How does a small protein hold on to a surface where greasy rings lie beside negative charges? The rings need nonpolar cover, while the carboxylates need water or a polar partner. That is the problem posed by this site on immunity protein 50 of a polymorphic toxin system from the Rhizobium/Agrobacterium group, and the binder facing it is a 94-residue minibinder rich in strands.

Target sequence: MKAVAEKLVWTDADFADMGWHDAQLYSISFPDDNHQIRLDIDYIFNWHWQNNHCLGWDVAPCDIIFQSVSDLRIDIDMRNNFPLCINDIRRSNKRATGTFTSWDYAVELDLGVIKFVATGYTQTLRQQPIFSNSQSLTHR

Starting binder: MLLPLEFLIKLEGRPEEILRAEVDVDLSRDQDAAIVFSPRGDPIMIHRRLLPERDESGRVVAVLARIKVFPFDPARGRPSELLAERYERLPLNN

Here is the predicted structure of the unmutated complex.
Amino acid sequence: MKAVAEKLVWTDADFADMGWHDAQLYSISFPDDNHQIRLDIDYIFNWHWQNNHCLGWDVAPCDIIFQSVSDLRIDIDMRNNFPLCINDIRRSNKRATGTFTSWDYAVELDLGVIKFVATGYTQTLRQQPIFSNSQSLTHR
Amino acid sequence: MLLPLEFLIKLEGRPEEILRAEVDVDLSRDQDAAIVFSPRGDPIMIHRRLLPERDESGRVVAVLARIKVFPFDPARGRPSELLAERYERLPLNN
Repeated sequence: MKAVAEKLVWTDADFADMGWHDAQLYSISFPDDNHQIRLDIDYIFNWHWQNNHCLGWDVAPCDIIFQSVSDLRIDIDMRNNFPLCINDIRRSNKRATGTFTSWDYAVELDLGVIKFVATGYTQTLRQQPIFSNSQSLTHR
Repeated sequence: MLLPLEFLIKLEGRPEEILRAEVDVDLSRDQDAAIVFSPRGDPIMIHRRLLPERDESGRVVAVLARIKVFPFDPARGRPSELLAERYERLPLNN
């Protein structure tokens, strides 16, 4: 059964309703002369439970692009070449200066963390979610 | 195979406590997730993923079970922040 996403784009206004736990991270890039960070992930839209056991997940490839990035630090240990998964994306220290609001973001990974300041993000769905017995898509 | 494991967990609004759980590391399944309950009755998700450990030639020499523990939010049907993480090395055997 395929899940249907009602929209194609989420932003930082949706932060409280979003959950990145166990989303597999495939790539990190720095568009716009390093003023942006782009993450290519498999986002989990739904967890399907029966009798306290997970039968599978609705998963789709998404791009998260953070805007107006500064103070970037990347600390990741990939010596074992295991897939990187996001444990959570957190934000703190909301600041408002004029017409802009920014936050300290932390993208917490299994084997590291990416920290930066950003004014927001856009997460874009590249395909409708599909049901899978794996949290990551096979044809990446 | 069921692995009896203990996890030290700290839930919001609770004292630190020990979660005892049996984690199913059936090698025929890549991933498994289950809901258990803390000693105080709080729902907890345990997720494990099997990761092949390879030598320099690419040959699989062991399997690591990466086990993550999260509070479970029954209203949203999903986990929240990571509480604990463990790796259990499962050597390949006959």

Every structure and every change in binding described here is a computed prediction, with no measurement behind it. Each candidate is compared with the parent sequence, meaning the best design so far.

The predicted outcome of E81G for engagement of the target is an improvement. The glutamate in this binder loop forms a salt bridge with the target's R90. Glycine gives that up and makes a backbone hydrogen bond to the target's H21, perhaps because its flexibility lets the loop settle differently. E81G joins the parent sequence.

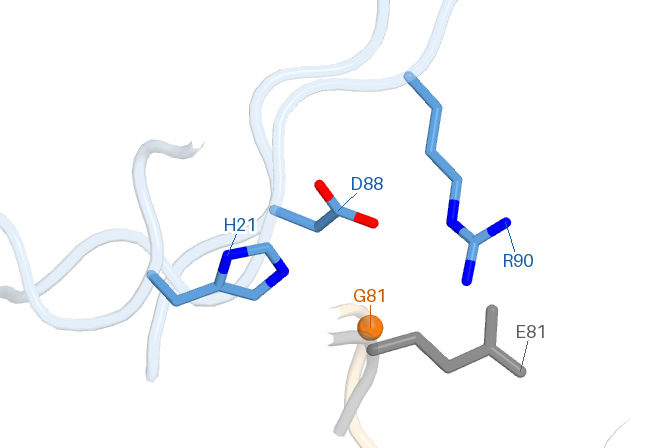
E81G is shown with the old side chain in gray, the new residue in orange, and target residues H21, D88 and R90 in blue. Here and below, any dashes link polar atoms that lie close in one sampled model; the discussion ignores those that don't recur across predictions.

Binding-wise, the D32S+A33E+H47S+R78V candidate is predicted to be severely impaired. On strand 3, E33 presses into the target's W47, W49 and W57 and brings its charge near the likewise negative D22. The binder's S32 loses a hydrogen bond to target H53, and V78 loses the arginine's bonds to the target backbone. Charge repulsion is a plausible culprit, though the replacements cannot be separated.

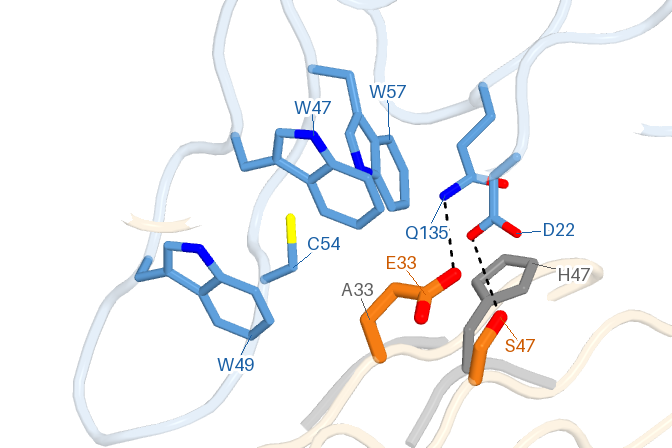
A33E and H47S are shown with target residues D22, W47, W49, C54, W57 and Q135.

Our model suggests that E53L has little effect on recognition of the target. This strand 4 position trades a hydrogen bond to the target's N80 for packing against N80 and F82. The exchange appears even, and the parent sequence stays.

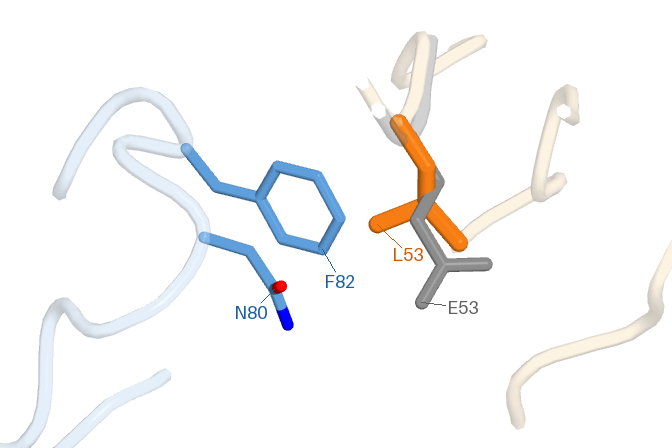
E53L is shown beside target residues N80 and F82.

A33L is expected to leave the binder far less able to bind. Leucine reaches the target's W47, W49 and W57, but the backbone hydrogen bond from position 33 to target C54 disappears, as do binder Q31's contacts with target S134 and Q135. Although leucine suits tryptophan chemically, its bulk probably pushes the paired strands apart.

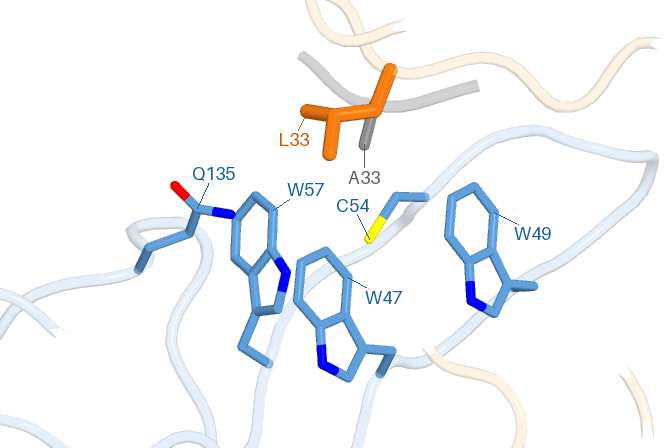
A33L is shown among target residues W47, W49, C54, W57 and Q135.

Once L51K+E53M+R54Q+F72M is made, the binder is predicted to grip more loosely than the parent sequence does. K51 keeps contact with the target's F82 and bonds to the backbone of N81, but leaves P83. M53 loses the bond to target N80, position 54 still has no lasting contact, and M72 replaces a ring against target W49. Any of several small sacrifices could be responsible.

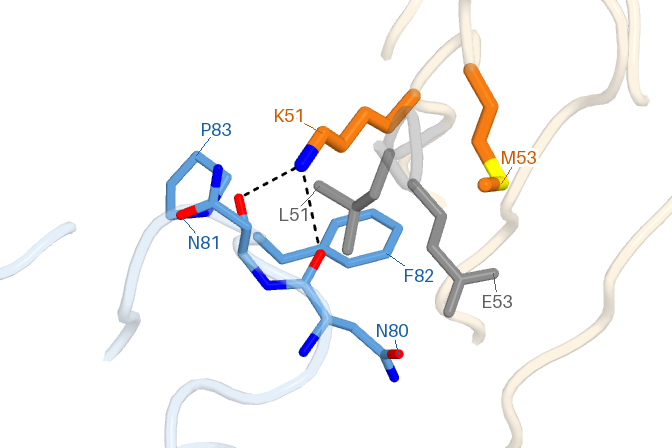
L51K and E53M are shown with target residues N80, N81, F82 and P83.

I35N against the parent sequence is a tie in predicted binding. Both side chains lie against the target's W49 and N52, and the backbone hydrogen bond with N52 survives. This part of strand 3 may depend more on its backbone than on its side chain. Isoleucine is retained.

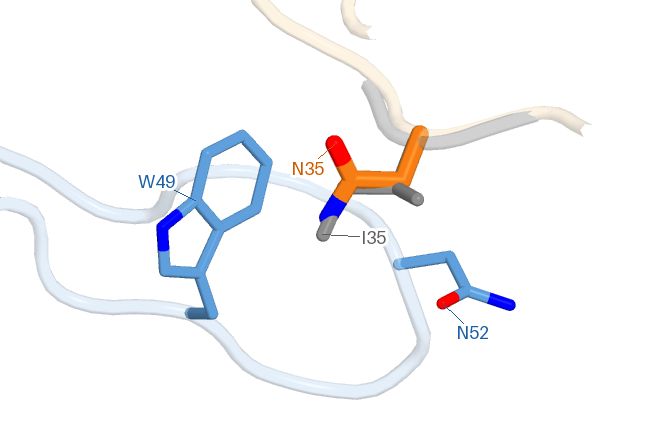
I35N is shown beside target residues W49 and N52.

For L82F, the computed result is better engagement of the target. Both residues rest on the target's N87 from a binder loop, and a flat ring may cover that amide more fully. Elsewhere, binder H47 gains a hydrogen bond to target D22, while binder R29 loses one to target H53. L82F is carried forward.

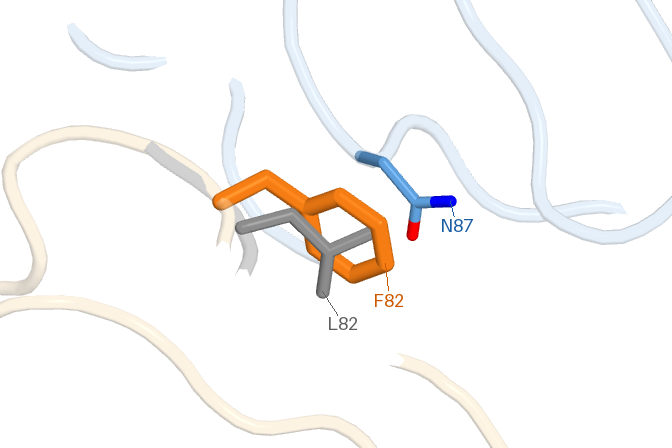
L82F is shown next to target residue N87.

In modelled binding, M45E+R54S+F70W+F82I is impaired. The binder's M45 spans the target's W47 and W49, whereas glutamate reaches only W49 and puts a charge beside it. W70 keeps target H21 but loses D22, and I82 removes the ring from target N87. A new backbone bond from S54 to target N80 apparently fails to compensate, though no single replacement can be blamed.

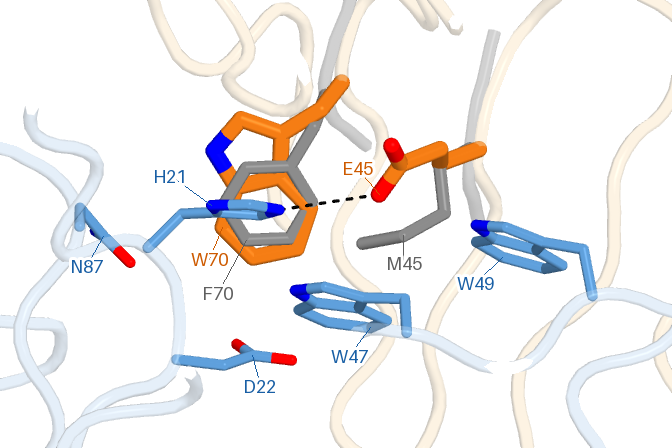
F70W and M45E are shown with target residues H21, D22, W47, W49 and N87.

The model suggests that P79Y greatly hinders recognition. On strand 6, tyrosine preserves proline's packing against the target's H21 and W47 and adds hydrogen bonds to H21 and D22. Next door, however, binder R78 lets go of the target backbone at G19, I44 and F45, and bonds at D17. Proline's compact, rigid ring may set this stretch in a shape that matters more than the added bonds.

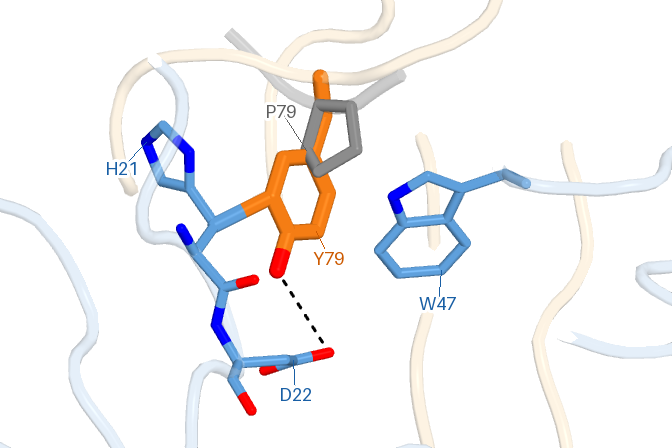
P79Y is shown with target residues H21, D22 and W47.

The E53Q candidate is expected to be about as able to bind as the parent sequence. Glutamate now only grazes the target's N80 and F82, and glutamine settles against F82. As with leucine here, the extra packing seems to count for little, and E53 stays.

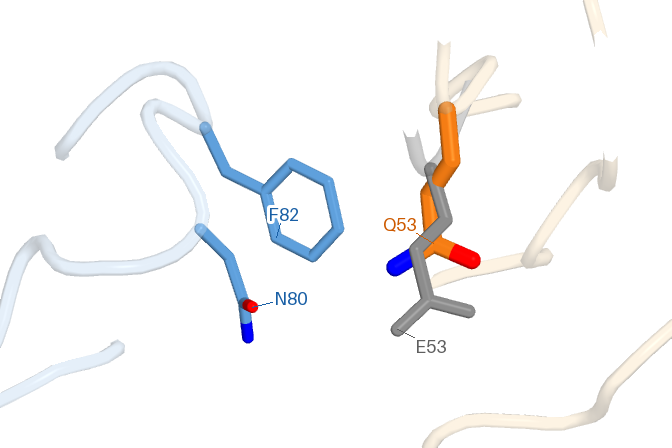
E53Q is shown beside target residues N80 and F82.

With A33I+R49Y+F72Y+S80N in place, the predicted grip is far looser. In the parent sequence, A33 and F72 touch the target's W49, R49 meets target P83 and S136, and S80 brushes target H21. The candidate cannot be placed reliably on the target, so there are no new contacts to interpret. Crowding at position 33 would fit the A33L result, but remains a guess.

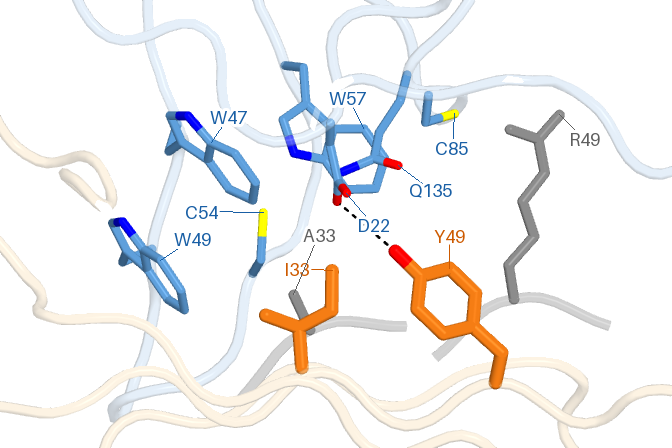
A33I and R49Y are shown with target residues D22, W47, W49, C54, W57, C85 and Q135.

F37Y+R49Q+L51A+E53R versus the parent sequence comes out even in computed binding. Q49 drops a hydrogen bond to the target's S136 but lies against its F82 and P83, possibly making up for A51, which no longer reaches P83. Position 37 still only skims target N52, and R53 finds no steady partner. None of these is kept.

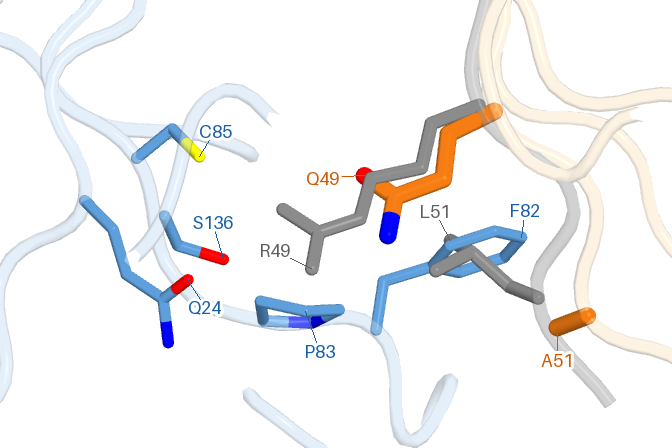
R49Q and L51A are shown with target residues Q24, F82, P83, C85 and S136.

The modelled effect of Q31S+P39E+L51R+E85M on engagement is an improvement. The smaller S31 moves its hydrogen bond from the target's S134 to Q135 and tucks against W57. M85 keeps contact with target D110 while removing a negative charge beside it. R51 trades contact with target P83 for a bond to the N81 backbone, and E39 has no lasting contact. Closer fit and relief of repulsion are both reasonable explanations, though neither is isolated. All four replacements enter the parent sequence.

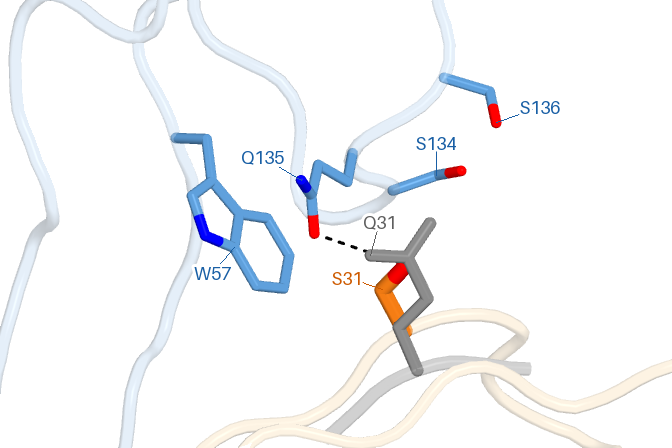
Q31S is shown with target residues W57, S134, Q135 and S136.

As for binding, the S80T candidate is predicted to be essentially unchanged. Either loop residue makes only glancing contact with the target's H21, so the added methyl group probably has little to act on. Serine stays.

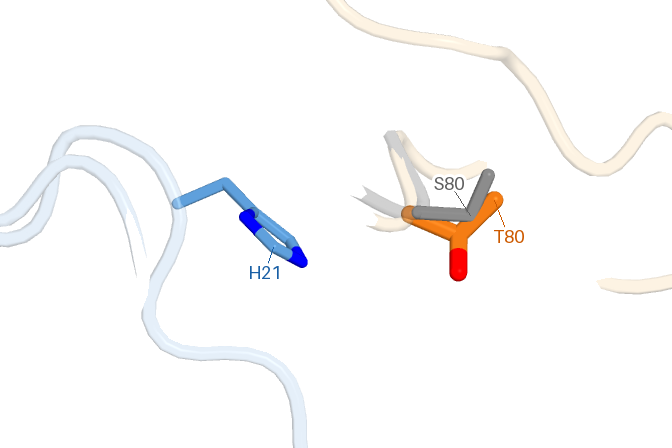
S80T is shown near target residue H21.

Our model suggests that R29I+A65L+G81T+Y87W hinders recognition of the target. I29 cannot make arginine's hydrogen bonds to the target backbone at C54 and N133, and T81 loses glycine's bond to target H21. W87 keeps the target's F82 and L111 but loses N80, while L65 makes no steady contact. The missing loop bonds may account for the loss, although the replacements are tested only together.

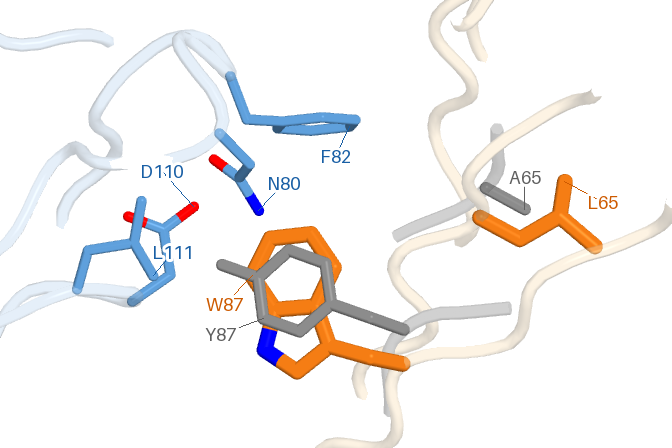
Y87W and A65L are shown with target residues N80, F82, D110 and L111.

Y87F is expected to leave the binder about equally able to bind. On strand 7, either ring lies against the target's N80, F82 and L111, which suggests that the hydroxyl is dispensable. The parent sequence keeps its tyrosine.

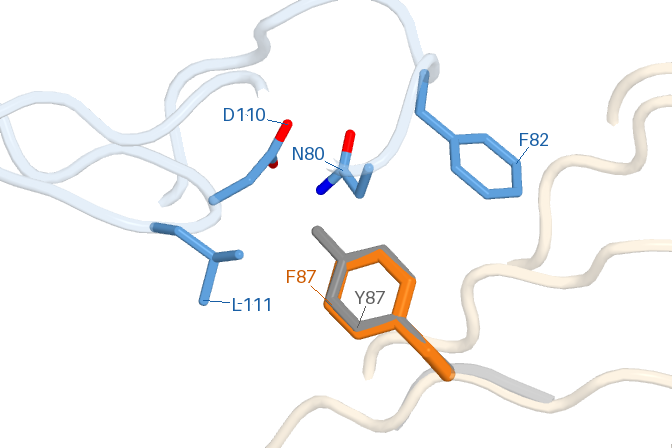
Y87F is shown with target residues N80, F82, D110 and L111.

The best design overall carries Q31S+P39E+L51R+E81G+L82F+E85M. It is predicted to bind far better than the starting binder, and its interface is modelled with confidence.

Final binder: MLLPLEFLIKLEGRPEEILRAEVDVDLSRDSDAAIVFSERGDPIMIHRRLRPERDESGRVVAVLARIKVFPFDPARGRPSGFLAMRYERLPLNN

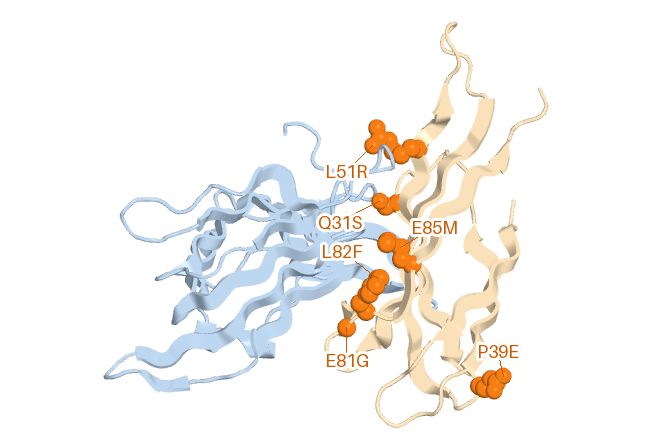
The final complex is shown with the target in pale blue, the binder in pale orange, and side chains that differ from the start as orange spheres.

The predictions favor a binder that pairs its backbone with the target's C54 and N52 through positions 33 and 35. Position 33 does best as a small alanine, while 35 accepts isoleucine or asparagine. Around that pairing, the binder's nonpolar M45, F70, F72 and P79 cover the target's W47, W49 and H21. Glycine is favored at binder position 81, phenylalanine at 82 against target N87, and either tyrosine or phenylalanine serves at 87.

The target's acidic D22 and D110 are met by the binder's basic R49, R66 and K68, with a neutral side chain at 85 in the best design, which also has hydrogen-bonding residues at 29 and 31. Binder position 53 is forgiving, and 80 takes serine or threonine. The predictions argue most directly against bulk at 33 and tyrosine in place of proline at 79. Less certainly, since the evidence comes from combined replacements, they also disfavor acidic side chains beside the target's aspartates and tryptophans.